# Fitting a minibinder to a charged helical surface

How can a small protein cover exposed hydrophobic side chains while accommodating the acids and bases among them? That is the problem posed by a largely helical site on the DUF4760 domain-containing protein from a Flavobacteriales bacterium. The binder is a 66-residue minibinder with two helices joined by a loop.

Target sequence: MEEKLPNRSTDYSKAVAPLLTVLGITVGAWQFTSQMSHESKMEFSRSMYTKKLQAYEEVGKAVGDLLVVPHDERLWISAEDTMAFDSCLERFRTCYWGVLPLVEDSTVEVAMIQFKDMARFYRRGENDYHDLAREGMSLMNACNQSLENHWSRPKKGE

Starting binder: SEALKKLKRDSKRSFSHLVANIKTEIYLQTGGARNPEISDALDALSDKILDVFNPALAKVIKELEQ

Modelled complex:
């Protein structure tokens, strides 16, 4: 550990120890800096996964609440369900705006758009409950796939 | 008749799917899914399109009832 300078400054062998010490410090500093960068990336990735999981759980609750509102889920919205459906749809819109900044997967983005439109169209009487439920399941499947892909396909700065 | 009622419902449903698919493409090309002002404008536009289509469809169905 002690660095010994050549007192006589006479030959090559007495300069070797200081040079190796400087090289060792340089290599160690470079390795330390690289490790800190890697740990920061892993911490960011874990934090993003947790935020995705929380957001997708809220989406799942909002989708489920919408799908249980109809008294008769067989075909079309009934007038008695419209106030409850509108309340649940507004909560879904809040989740929609909370989730999209976290989504880099176009499959989830498309599924969110399609479910939003199907829910609005169901509310208007333009389509039936089977369309709404199918898009709800498609959205939940896309969210689950996004969570699975998070660890197997690292983010690339897109 | 029952056949005409089904035709009307099937036509509404098919048109709503066409409108939804067009909106999705516009959302993706414009970034509108991430912009609440664009999203609200597209929703309002599609509502107007459906408000024009549905009465026109109803008129055609009524003329077919003879």
């Amino acid at each position: 550990m002690e660095e010994k300078l050549p007192n006589r400054s006479t030959d090559y062998s007495k300069a070797v120890a200081p040079l190796l010490t400087v090289l060792g410090i340089t290599v160690g500093a470079w390795q330390f800096t690289s490790q800190m960068s890697h740990e920061s990336k892993m911490e960011f990735s874990r934090s993003m996964y947790t935020k995705k999981l929380q957001a997708y759980e809220e989406v799942g609750k909002a989708v489920g609440d919408l799908l249980v509102v109809p008294h008769d889920e067989r075909l079309w919205i009934s007038a008695e369900d419209t106030m409850a459906f509108d309340s649940c749809l507004e909560r879904f819109r809040t989740c929609y705006w909370g989730v999209l900044p976290l989504v880099e997967d176009s499959t989830v983005e498309v599924a969110m758009i399609q479910f939003k439109d199907m829910a609005r169209f169901y509310r208007r009487g333009e389509n039936d409950y089977h369309d709404l439920a199918r898009e709800g399941m498609s959205l939940m499947n896309a969210c689950n796939q996004s969570l699975e892909n998070h660890w197997s396909r690292p983010k690339k700065g897109e | 008749s029952e056949a005409l009622k089904k035709l009307k419902r099937d036509s509404k449903r098919s048109f709503s799917h066409l409108v939804a698919n067009i909106k999705t493409e516009i959302y993706l090309q414009t970034g509108g899914a991430r912009n609440p002002e664009i999203s609200d404008a597209l929703d309002a536009l599609s509502d107007k399109i459906l408000d024009v289509f549905n009465p026109a469809l109803a008129k055609v169905i009524k003329e077919l009832e003879q």

All structures and outcomes here are computed, not measured, with each effect judged by comparing predicted interfaces. Each step tests one mutation against the incumbent, the best design so far. Residues cited with numbers above 66 belong to the target, and the rest to the binder.

## Step 1

What does V19F, an aromatic substitution in helix 1, do?

Prediction: Modelled binding is weaker. V19 rests against the target's F121, whereas phenylalanine only grazes it. The larger ring apparently cannot settle where valine fits.

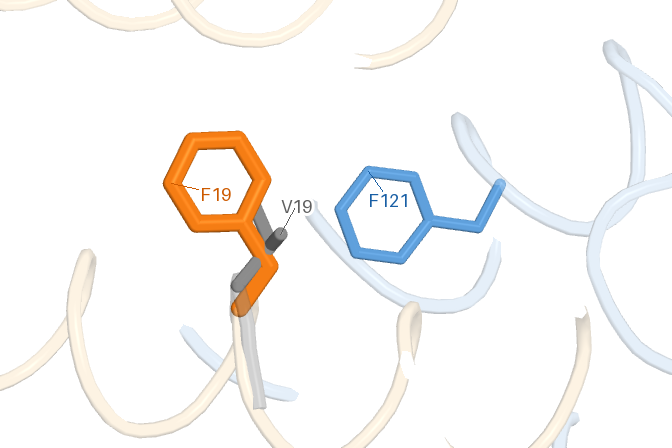
V19F beside target F121, with the old side chain gray, the new one orange and target residues blue. Each close-up shows one of several predicted models, with close polar atoms joined by dashes; the text counts only contacts that most of the models share.

## Step 2

How does D47A, which removes a charge from helix 2, fare?

Prediction: The calculation strongly disfavors it. D47 forms salt bridges with the target's R120 and R124, which alanine scarcely reaches. Losing both charge pairs probably explains the cost, although binder S39 also replaces Y27 in hydrogen bonding to target K116.

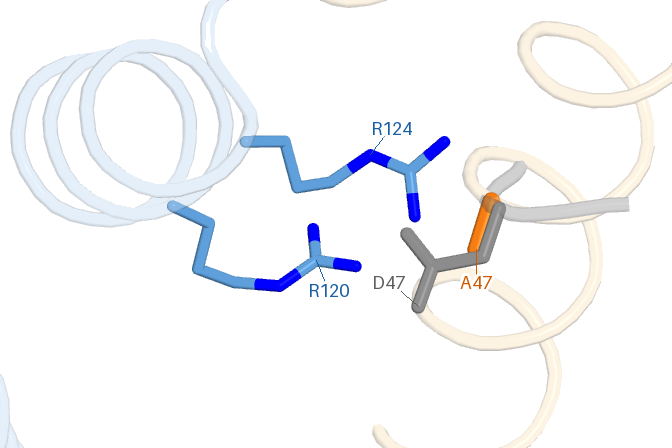
D47A with target R120 and R124.

## Step 3

What happens when S46W places tryptophan in helix 2?

Prediction: Computed binding is much weaker. Serine brushes the target's F121, but tryptophan finds no steady partner. The D47 salt bridge to target R124 and the Y27 hydrogen bond to target K116 also vanish, suggesting that the bulk disturbs the wider fit.

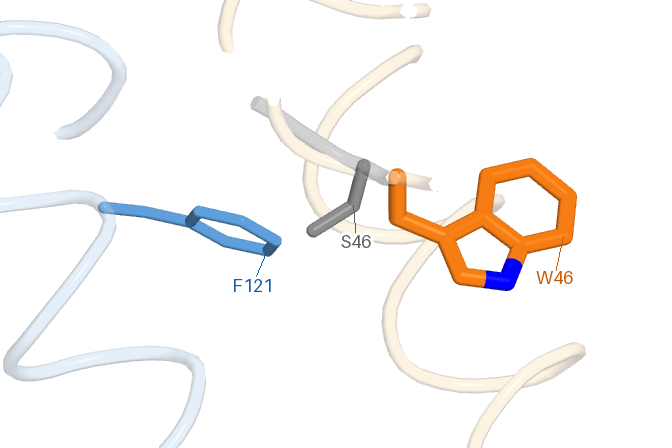
S46W with target F121.

## Step 4

How does the binder's loop respond to A33M?

Prediction: This mutation is heavily disfavored by the calculation. A33 lies against the target's E109 and I113, and its backbone hydrogen bonds to Y96. Methionine touches all three but loses that bond, while neighboring R34 loses its bond to the backbone of target V103. The long side chain may displace the loop.

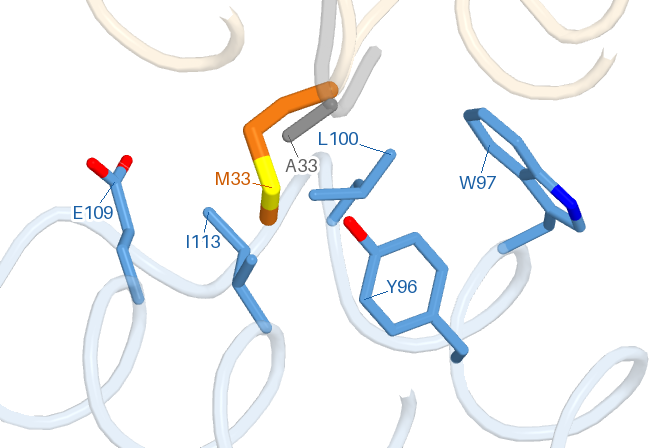
A33M, with the old binder laid onto the new pose, near target Y96, E109 and I113.

## Step 5

What follows from N35T, also in the loop?

Prediction: Binding is expected to be weaker. Both residues merely skim the target's W97, so direct contacts do not explain the result. Elsewhere, target K116 switches its hydrogen bond from Y27 to S39.

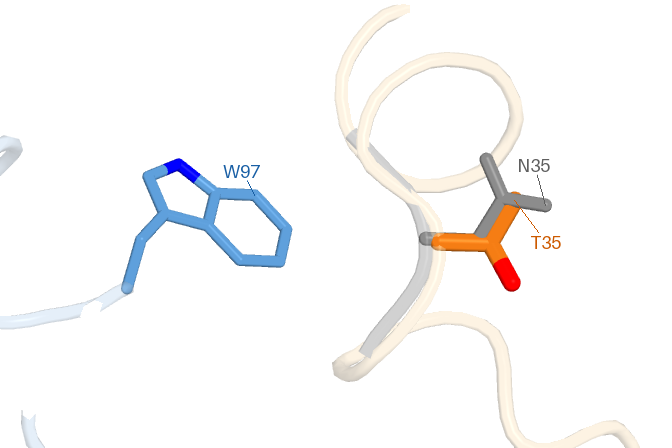
N35T with target W97.

## Step 6

What does N54D, turning a helix 2 amide into an acid, change?

Prediction: Modelled binding is stronger, and N54D joins the incumbent. Asparagine hydrogen bonds to the target's E126. Aspartate instead forms a salt bridge with R124, which may outweigh repulsion from E126. Binder S46 also settles against target F121.

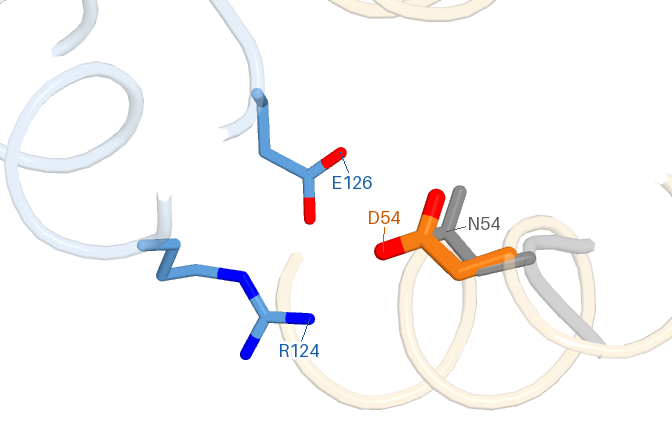
N54D with target R124 and E126.

## Step 7

How does A33S, adding a hydroxyl to the loop, compare?

Prediction: Computed binding is about the same, so alanine stays. Serine keeps the backbone bond to the target's Y96 and adds a hydrogen bond to E109, without evident benefit. Together with A33M, this suggests that small size matters more here than polarity.

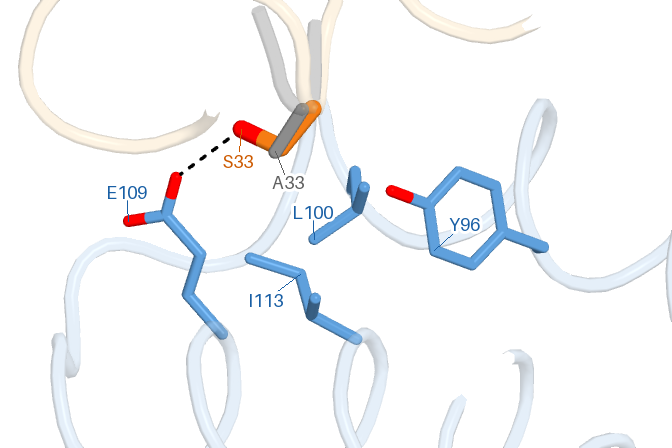
A33S with target Y96, E109 and I113.

## Step 8

What is the effect of R13N in helix 1?

Prediction: The calculation disfavors it. R13 forms salt bridges with the target's D128 and D131 and leans on W76 and N127. Asparagine keeps the N127 contact and hydrogen bonds to D131, probably a poor substitute for pairing charges with both acids.

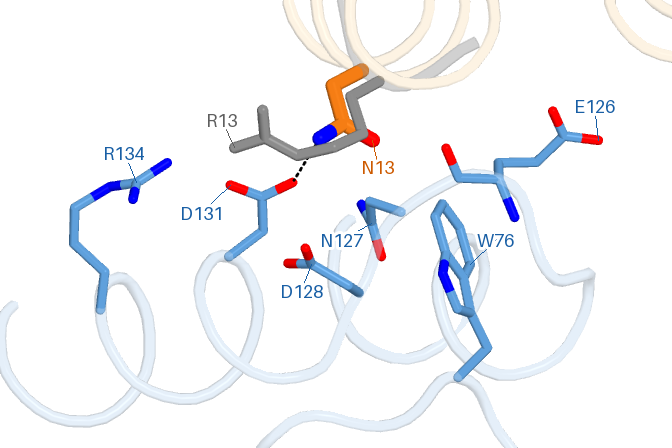
R13N with target W76, N127, D128 and D131.

## Step 9

What happens when Y27F removes a hydroxyl from helix 1?

Prediction: Weaker binding is expected. Either ring lies against the target's I113, but only tyrosine can hydrogen bond to K116. That bond plausibly contributes, though other contacts shift too.

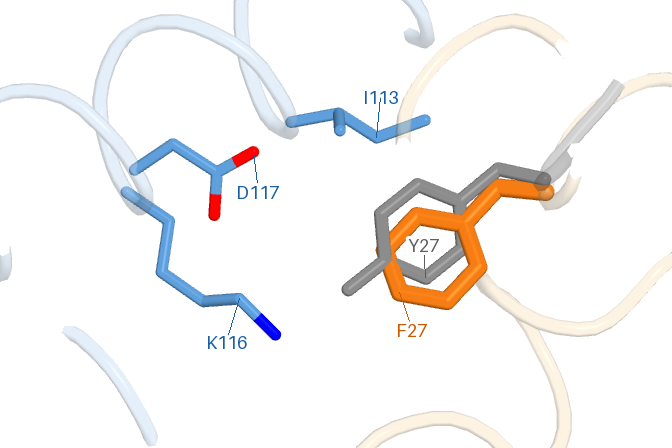
Y27F with target I113, K116 and D117.

## Step 10

How does K12R, exchanging bases in helix 1, fare?

Prediction: The calculation shows no clear preference, and lysine stays. K12 touches the target's E126 and hydrogen bonds to the G125 backbone. Arginine replaces these contacts with a salt bridge to E126, apparently an even trade.

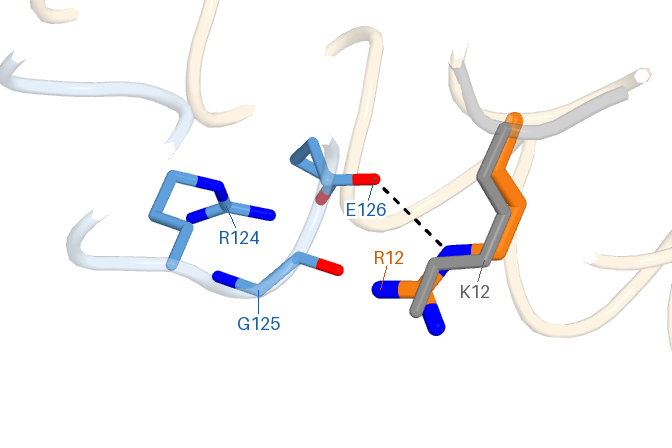
K12R with target R124, G125 and E126.

## Step 11

What comes of D43E, which lengthens an acid in helix 2?

Prediction: Modelled binding is essentially unchanged, so the incumbent keeps aspartate. D43 pairs with the target's K116 and R120, while glutamate pairs only with K116. New contacts elsewhere, including those between binder R34 and target Y96, may compensate.

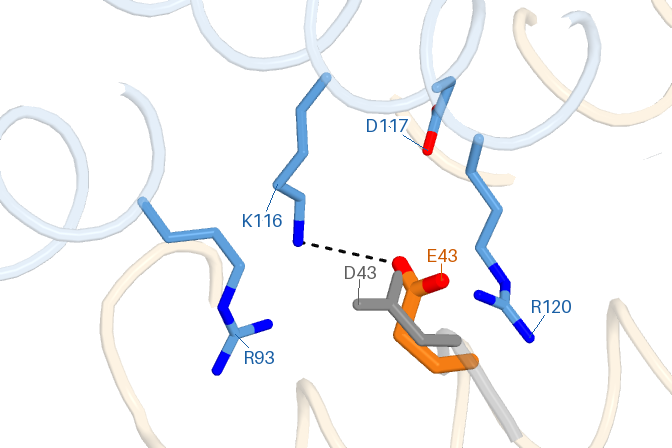
D43E with target K116, D117 and R120.

## Step 12

What does P36V do near the start of helix 2?

Prediction: It is disfavored by the calculation. Proline and valine both sit against the target's W97, leaving no obvious local explanation. Proline's rigid backbone may help shape the exit from the loop.

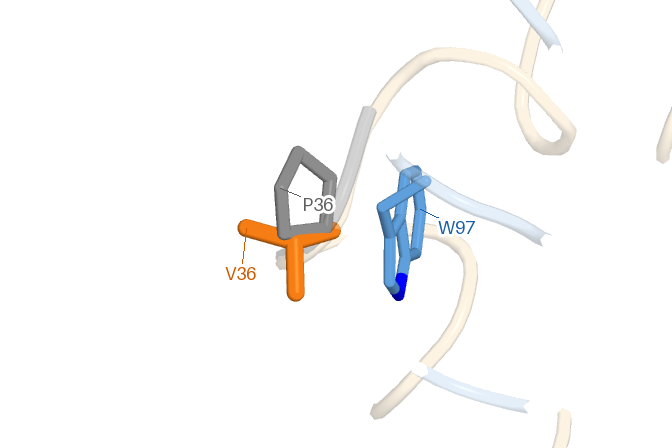
P36V with target W97.

## Step 13

How does A20V, enlarging a helix 1 side chain, compare?

Prediction: The calculation favors it, and A20V is carried forward alongside N54D. Alanine hardly reaches the target's Q114, D117, M118 and F121, whereas valine nestles against them all. Its extra methyl groups probably fill a gap between the helices.

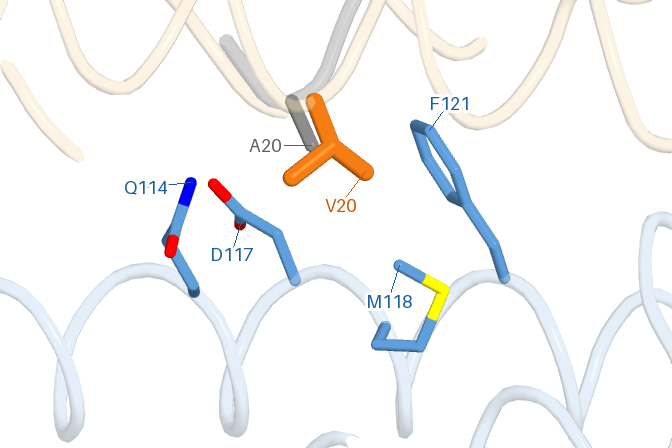
A20V with target Q114, D117, M118 and F121.

## Step 14

What follows when D54E extends the acid in helix 2?

Prediction: Computed binding is weaker. In the current incumbent, D54 no longer forms its salt bridge with target R124, and either acid sits near the like-charged E126. These contacts do not explain the difference, though binder L50 also loses touch with R124.

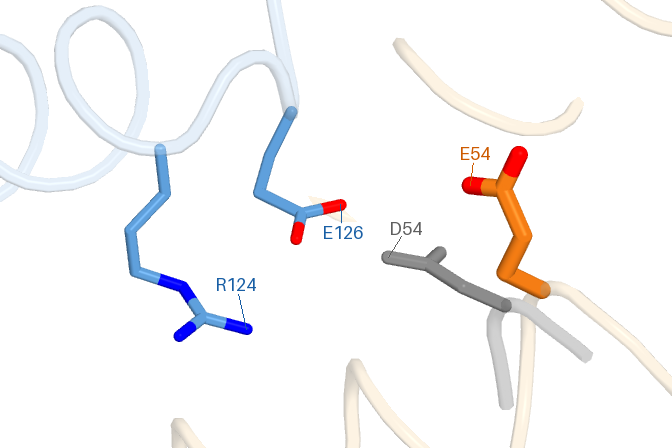
D54E with target R124 and E126.

## Step 15

How does helix 2 respond to S39P?

Prediction: Binding is modelled as weaker. Both residues contact the target's W97, but binder R34 loses its hold on target Y96. Proline lacks a backbone amide hydrogen and may distort the helix and adjoining loop.

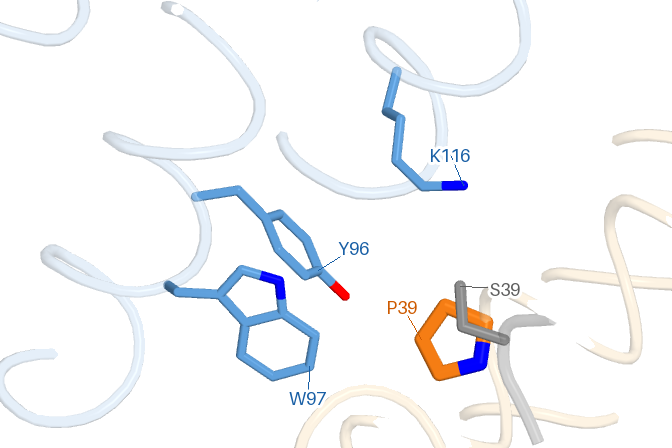
S39P with target Y96, W97 and K116.

## Step 16

What does the charge reversal R13E do in helix 1?

Prediction: The calculation disfavors the reversal. Arginine's salt bridges to the target's D128 and D131 disappear, and glutamate puts a negative charge against D131. As with R13N, the result suggests that this acidic patch prefers a long, positive partner.

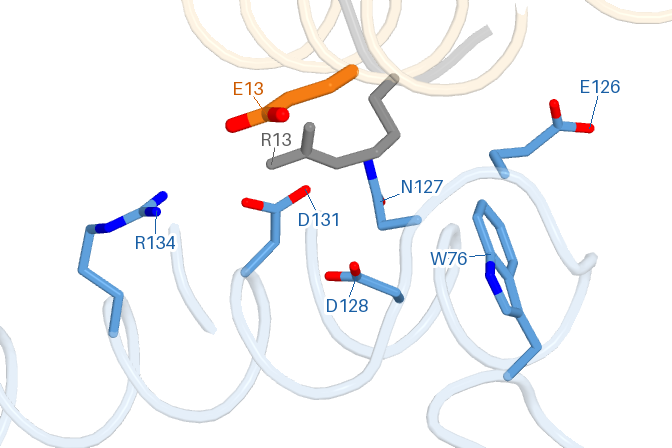
R13E with target D128, D131 and R134.

## What the target wants

The best design carries A20V and N54D. Its predicted binding is much stronger than that of the starting binder, and its interface is modelled with confidence.

Final binder: SEALKKLKRDSKRSFSHLVVNIKTEIYLQTGGARNPEISDALDALSDKILDVFDPALAKVIKELEQ

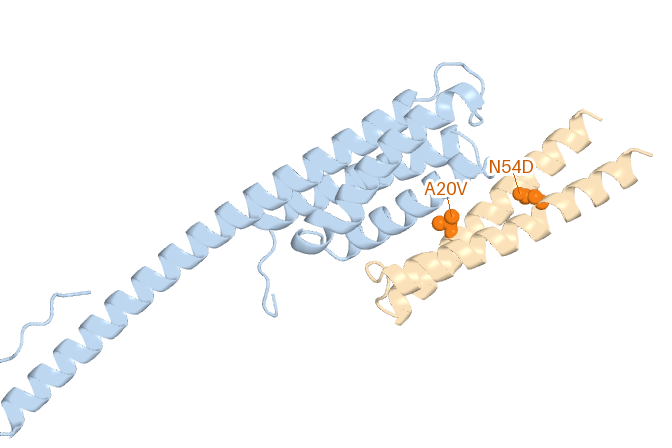
The final complex, with the target pale blue, the binder pale orange and the A20V and N54D side chains as orange spheres.

The predictions favor compact hydrophobic side chains at the center: binder V19 and V20 against target F121, with V20 also reaching M118. L50 adjoins this patch but is untested. Tyrosine suits position 27, offering a ring to target I113 and a hydroxyl to K116.

Around that center, they favor complementary charges: R13 facing the target's D128 and D131, and D47 facing R120 and R124. Position 54 does better with aspartate than with asparagine or glutamate, although no lasting salt bridge explains why. Position 43 accepts either acid, and position 12 lysine or arginine. In and near the loop, the calculation prefers alanine or serine at 33 and the original N35, P36 and S39.

The predictions argue against bulky replacements at 19, 33 and 46, proline at 39, and removing the charge at 13 or 47. Added volume helps only selectively: a modest increase at position 20 is favored, while the large increases tried elsewhere are not.